The target is a nuclear transport factor 2 family protein from Alphaproteobacteria.

Target sequence: MYDHSISVEDRAEITELYARYCQYADLCDGEKWAGCFAEDGVFSPSLGPGAGNTYRGREALAGFIAAPERVPLENRHWNTALTLERVGADVSAVCYAFLLRVAGVETPQILGSVTYRDLLTKESGSWRFKERRPTKDS

Starting minibinder: SEEEDNQVDESLLSPEERIALRARKNRYVRERLIQQKLDQIQAETGIVDDQVVKEVKESFIKF

Structure prediction before any mutation:
């Protein structure tokens, strides 16, 4: 159900945040990608008890996406099917996402499909990820 | 070549050329890490066939 407590302007800004997140990740741009997160932002790519890594704060986040073995523009992040729900001053989001390999292939290859469960907060006048949790859609 | 790419003055490149150069340099790094992992598997198990090579390469791309 559409949450009318979230303004059209906030929805537009959040949509831009998701777009920038994807493009900065594709570029492996550590500073810009980590800037999509709040200062104490958390990226938790694991599922279930006791599994996966957790990246906290912009330094760890930048290192994750800008790791020297990651090849810029080899892949394409797509985040779509976004739904938003107000949670106090924050926004809870769910979206579907998939990762494509686009370099060195005749046809884009699907590398994976995930569901993101996100908490968004407005920090210094800009919407940012406070927490982002992908779940593999296996 | 990696040696040629390491000698490039990045200040002379367009933004697009800088991204392409970084992609090539990071590909060299990934190739070295793949080889290190394969060498480790060879030392531990003695078996590095085409399937093991494929799985190791894929582990660096699917993340």

All structures and binding outcomes here are computed rather than measured.

The first round tries R22→Y in the binder's second helix, and the binder bearing it is predicted to stick to the target worse than the starting design, our running best. R22 hydrogen-bonds to the backbone of the target's C28 and rests against both C28 and P72. With tyrosine, the binder has no reliable modelled position. A rigid ring may be unable to follow the path that arginine's flexible chain takes to that backbone.

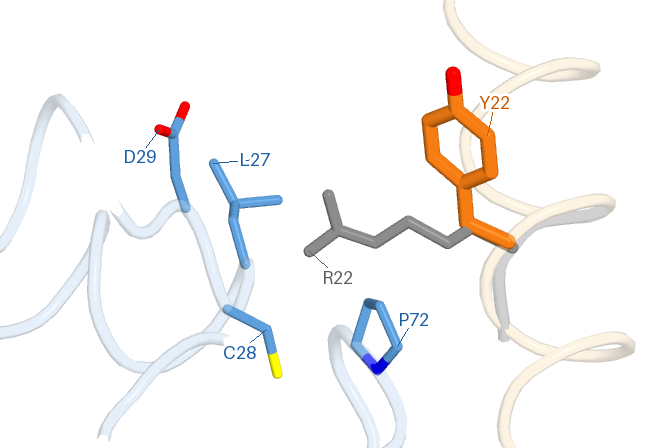
R22→Y beside the target's L27, C28, D29 and P72, with the old side chain in gray, the new one in orange and target residues in blue. Dashes in these pictures mark polar contacts in a single prediction; the discussion ignores those that don't recur across predictions.

Farther along the same helix, the prediction is that V29→T leaves affinity about where it was. Valine touches the target's P68 and E69, while threonine, similar in shape but with a hydroxyl replacing a methyl, keeps only P68. Elsewhere, the binder's F63 picks up the target's P49. These small shifts may offset each other, and valine stays.

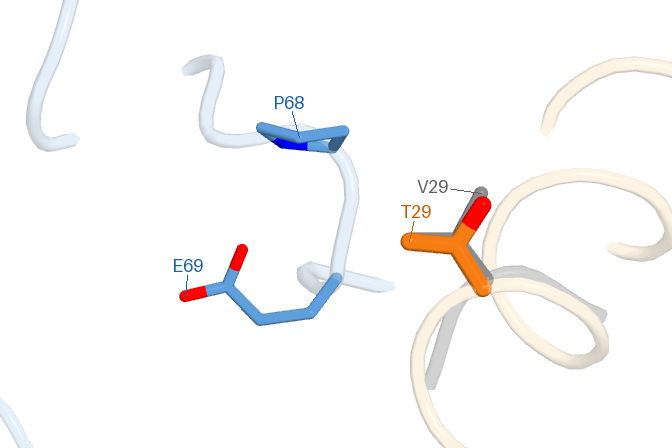
V29→T with the target's P68 and E69.

In terms of predicted binding, R30→S is a step backward from the running best. This second-helix arginine lies against the target's E69 and forms a salt bridge with E74. Serine still touches E69, but it is short and uncharged, and the bridge disappears. New contacts from the binder's N26 to the target's P72, and from the binder's K62 to the target's F64, apparently do not make up for it.

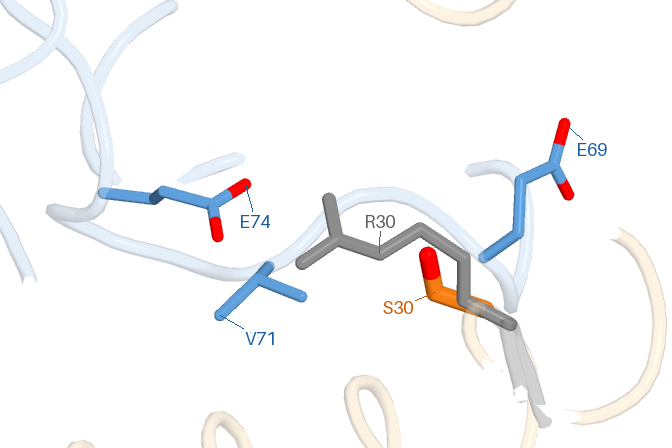
R30→S near E69, V71 and E74 of the target.

Should the binder carry F63→D, at the tip of its C-terminal tail, its affinity is expected to fall. Phenylalanine only grazes the target's F64 and L99, yet the aspartate variant cannot be placed with confidence. Both of those neighbors are hydrophobic, so a plausible reading is that a carboxylate is unwelcome there.

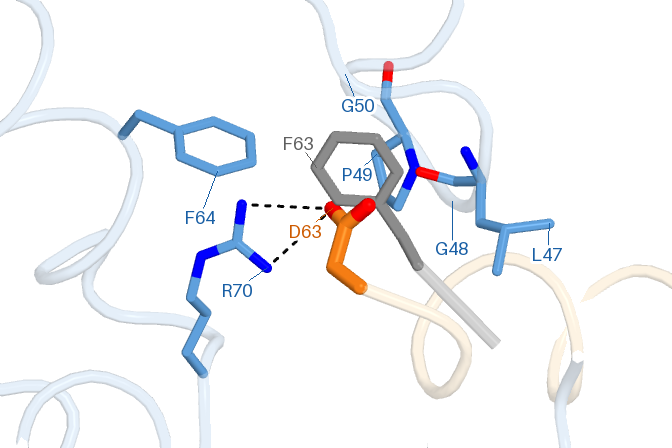
F63→D alongside the target's L47, P49, F64 and R70.

Back on the second helix, the binder bearing R30→W is predicted to hold the target far less well than the running best. No dependable complex emerges, so the new contacts are unknown. Tryptophan has no charge with which to replace the salt bridge to the target's E74, and its broad ring may also crowd E69.

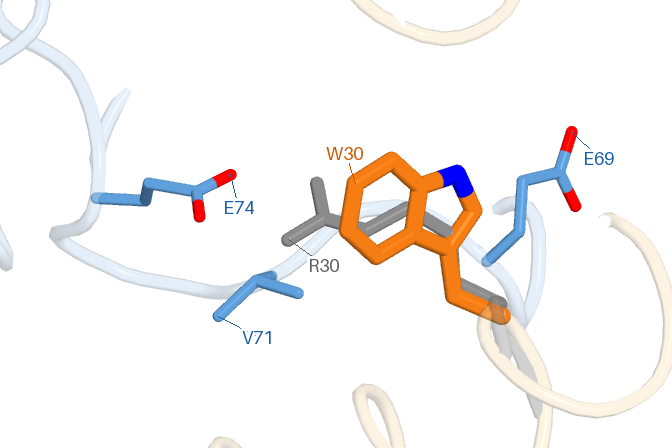
R30→W laid onto the earlier design's pose, with the target's E69, V71 and E74.

It would seem from the modelling that N26→E leaves affinity much lower. N26, also on the second helix, nestles among the target's loop residues P68, R70 and V71 and hydrogen-bonds to the backbone of R70. The variant has no convincing placement. Glutamate is longer, charged and unable to donate a hydrogen bond through its side chain, any of which could spoil a close fit.

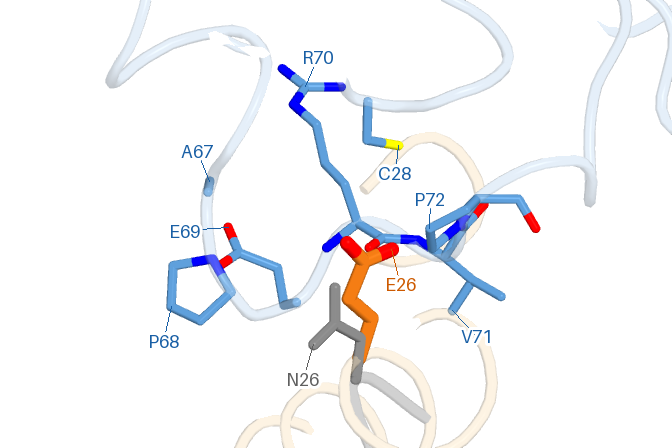
N26→E superimposed on the earlier design's pose, beside the target's loop from A67 to P72.

For computed binding, R22→P is a large step back. Proline cannot supply arginine's side-chain reach to the target's C28 and P72, and where the binder would sit is uncertain. It also lacks the backbone NH that a helix relies on, so distortion of the second helix may explain why it fares worse than tyrosine.

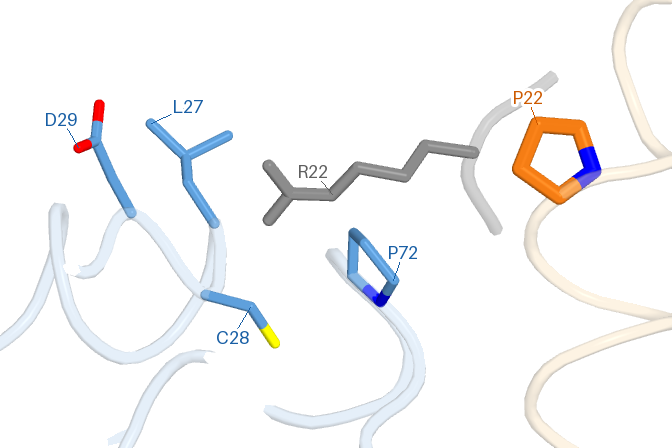
R22→P with the target's L27, C28, D29 and P72.

Give the binder F60→H, in its third helix, and its predicted affinity falls. Phenylalanine just brushes the target's E69, whereas the smaller, more polar histidine makes no lasting contact with the target. Meanwhile, the binder's R30 trades its packing against E69 for a hydrogen bond to that residue's backbone. F60 may help arrange its neighbors, though the contacts do not fully explain the loss.

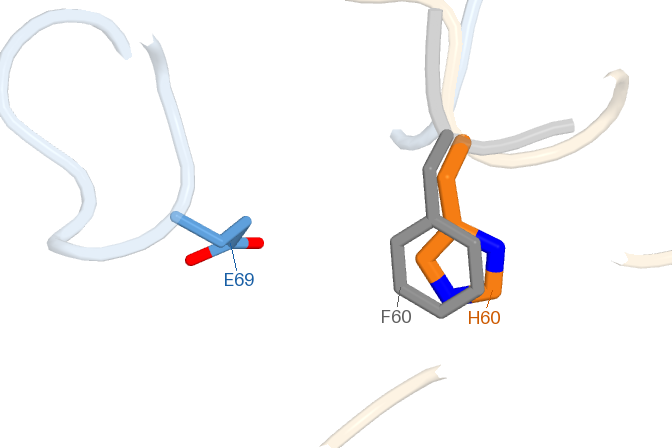
F60→H next to the target's E69.

With N26→V, the binder is expected to stick far worse than the running best. Valine has no side-chain amide to continue the hydrogen bond to the backbone of the target's R70, and no trustworthy bound arrangement is found. Since a small hydrophobic residue and a longer charged one both do badly, this spot seems to need asparagine's particular combination of size and hydrogen bonding.

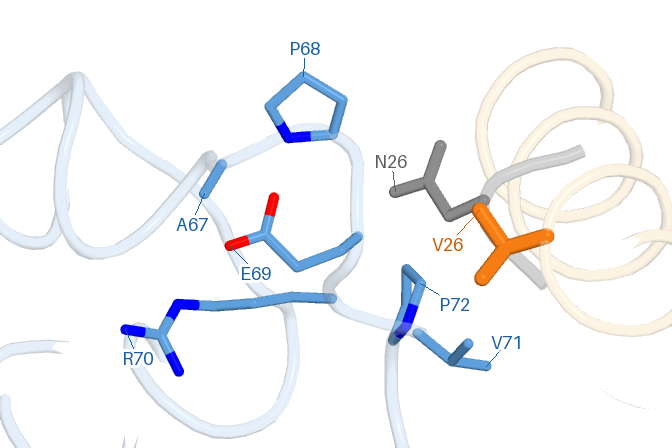
N26→V beside the target's P68, R70, V71 and P72.

The next round's prediction is that R30→D leaves affinity far lower. The variant's contacts cannot be read with any certainty, but the chemistry is suggestive. Where arginine offers a positive charge to the target's E69 and E74, aspartate brings a negative one. Turning attraction into repulsion would explain why this costs more than neutral serine does.

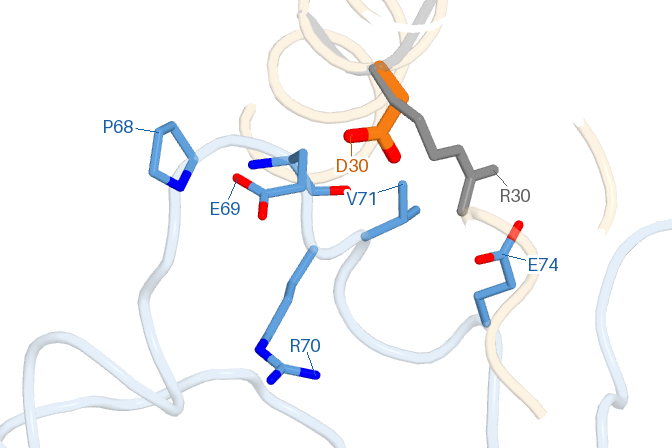
R30→D overlaid on the earlier design's pose, near the target's E69, V71 and E74.

In modelled binding, A23→D is a loss relative to the running best. The alanine, on the second helix, only skims the target's V71 and P72. Aspartate makes fuller contact with V71, but the binder's N26 loses that same residue, and the binder's I19 comes off the target's L73. The larger side chain appears to gain its contact at its neighbors' expense.

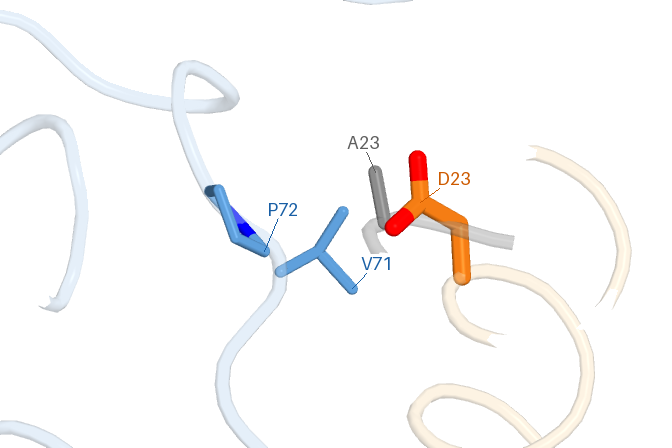
A23→D with V71 and P72 of the target.

Should the binder carry I19→H, its affinity is predicted to drop sharply. I19 sits early in the second helix and leans on the target's L73, a simple pairing of aliphatic side chains. Histidine is flat and more polar, and the variant finds no well-defined position. That small hydrophobic contact may be what holds down this end of the helix.

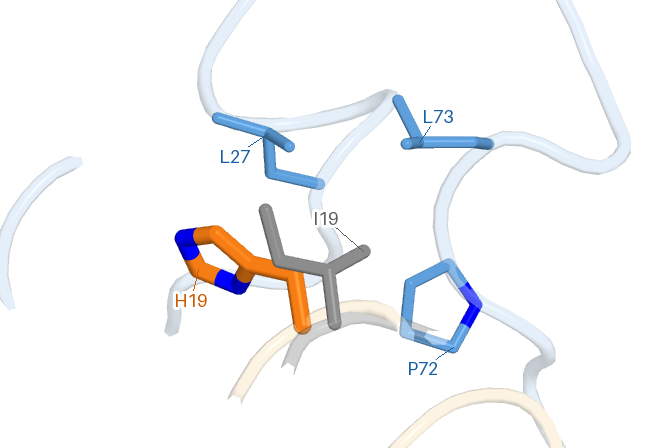
I19→H near the target's L27, P72 and L73.

The binder bearing R30→K is predicted to stick to the target better than the running best. Lysine keeps both the packing against the target's E69 and the salt bridge with E74, although it lies near the target's like-charged R101. The binder's N26, K62 and F63 also gain contacts with the target's P72, F64 and S113, respectively. The serine variant gains the P72 and F64 contacts too and still loses ground, so the positive charge looks essential, and lysine's slimmer tip may let the surroundings settle better. K30 is carried forward into the new running best.

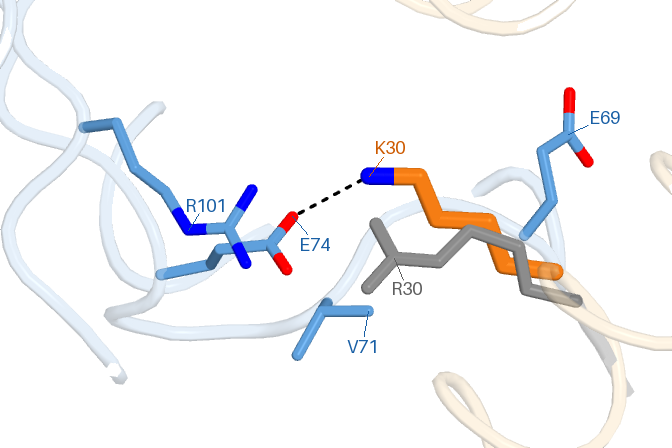
R30→K among the target's E69, V71, E74 and R101.

On that background, it would seem that A23→F leaves computed affinity much lower. Alanine lies just within reach of the target's V71 and P72, and with phenylalanine there is no credible docked structure. A hydrophobic ring might look suited to those neighbors, but together with the aspartate result, this suggests there is little room for a larger side chain.

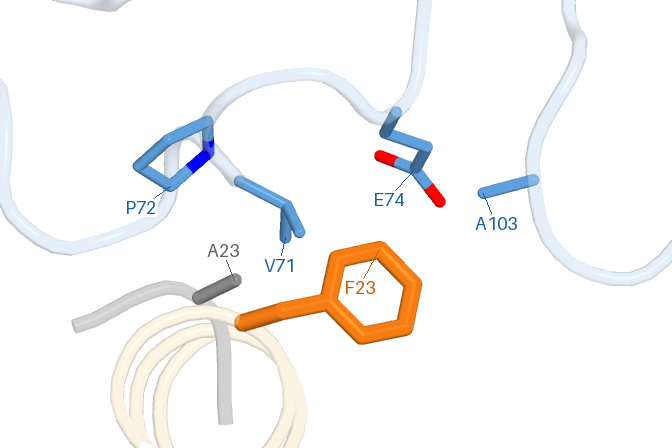
A23→F beside the target's V71, P72, E74 and A103.

As far as predicted binding goes, I19→R is a major setback from the running best. The substitution puts a long, charged side chain where isoleucine meets the target's L73, and the binder's placement becomes unreliable. As with histidine, the likely problem is that a polar group makes a poor partner for leucine.

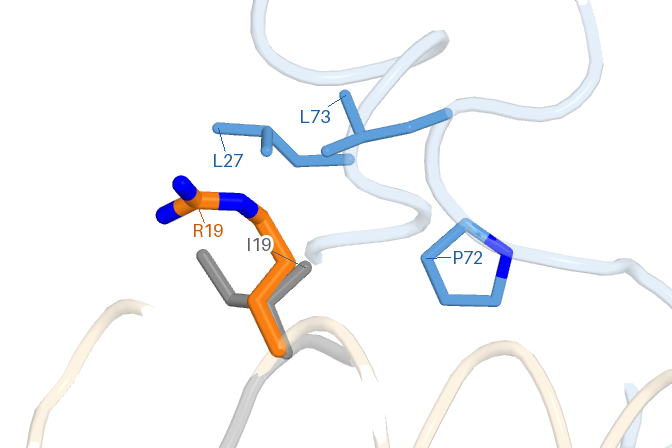
I19→R laid onto the earlier design's pose, with the target's L27, P72 and L73.

If the binder takes I61→V in its tail, its affinity is expected to hold about steady. Isoleucine rests on the target's L111, and valine, one carbon smaller, does too. Either branched hydrophobic residue seems enough for this contact, and the running best keeps I61.

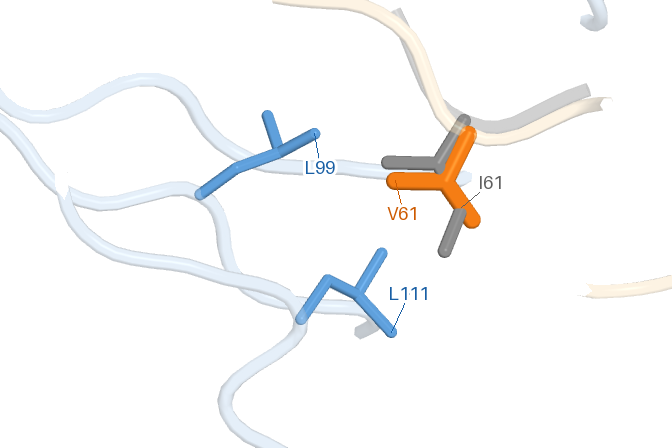
I61→V with the target's L99 and L111.

Carrying S59→T in its third helix, the binder is predicted to stick about as well as the running best. Serine has no consistent contact with the target, while threonine, with its extra methyl group, reaches the target's P49. The added contact is apparently too minor to matter, so S59 stays.

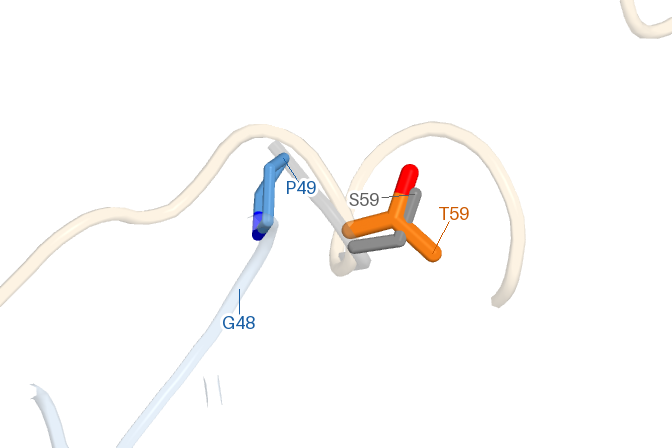
S59→T next to the target's G48 and P49.

The modelling suggests that N26→Y leaves affinity far lower. In the running best, N26 is surrounded by the target's P68, R70, V71 and P72 and still bonds to the R70 backbone. The tyrosine variant yields no clear bound structure. Its hydroxyl can form hydrogen bonds, but from the far end of a bulky ring it probably cannot reproduce asparagine's geometry.

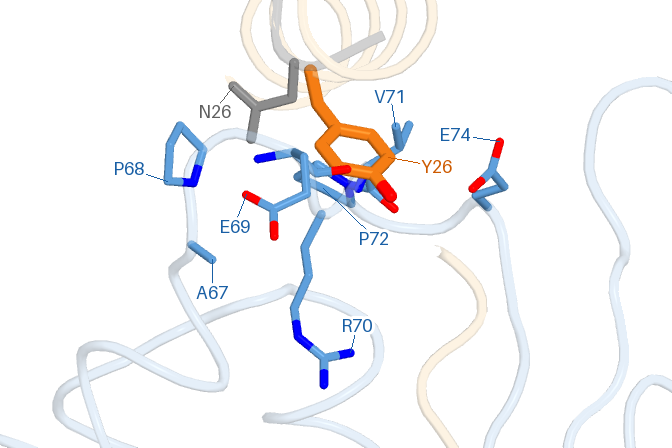
N26→Y superimposed on the earlier design's pose, beside the target's P68, R70, V71 and P72.

In terms of predicted binding, K62→Y in the tail is a large improvement over the running best. Lysine lies against the target's F64 and R70 and forms a salt bridge with E69. Tyrosine gives up F64 and the bridge, keeps R70, and adds packing against the target's A25, P49, I65 and H77. It also hydrogen-bonds to the backbone of A25, while its own backbone bonds to H77.

The effect spreads to the binder's F63, whose backbone now hydrogen-bonds to the target's Y21, H77 and Y116. In exchange, F63 leaves the target's F98 and S113, and the binder's N26 leaves the target's P72. The likely explanation is that the ring fills a partly hydrophobic pocket while the hydroxyl fixes it in place, positioning the tail for further bonds. Y62 is kept.

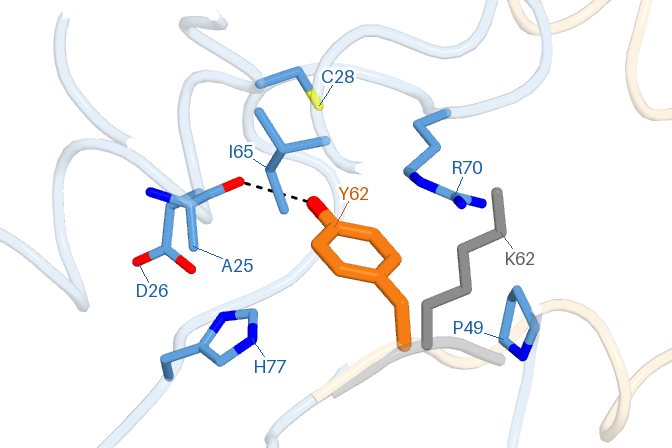
K62→Y among the target's A25, P49, I65, R70 and H77.

The best design overall combines R30→K and K62→Y. It has a confidently modelled interface and is predicted to bind far better than the starting minibinder.

Final sequence: SEEEDNQVDESLLSPEERIALRARKNRYVKERLIQQKLDQIQAETGIVDDQVVKEVKESFIYF

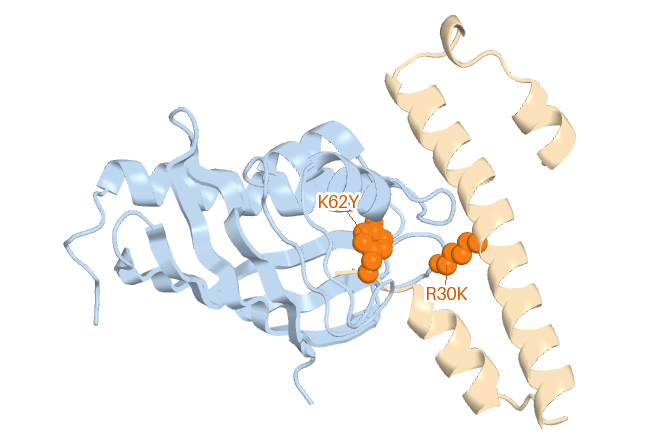
The whole final complex, with the target in pale blue, the binder in pale orange and the changed side chains, K30 and Y62, as orange spheres.

For this target, the predictions favor a helix laid along the target's loop from P68 to E74. On the binder, that means an aliphatic residue such as isoleucine at 19 for the target's L73, a small alanine at 23, asparagine at 26 for the target's R70 backbone, and a positive charge at 30, preferably lysine, for the target's E74. Position 29 accepts valine or threonine. Arginine is preferred at 22 over tyrosine or proline, although it is not among the final design's main contacts.

In and near the binder's tail, the predictions favor tyrosine at 62 reaching the target's A25 and H77, isoleucine or valine at 61 against the target's L111, and phenylalanine at both 60 and 63. F60 ends up against the target's E69, and F63 against its L47, L99, G112 and V114. The choices predicted to weaken binding, and so best avoided, are polar residues at 19, proline in the second helix, extra bulk at 23, replacements for the asparagine at 26, neutral or acidic residues at 30, histidine at 60 and an acidic side chain at 63.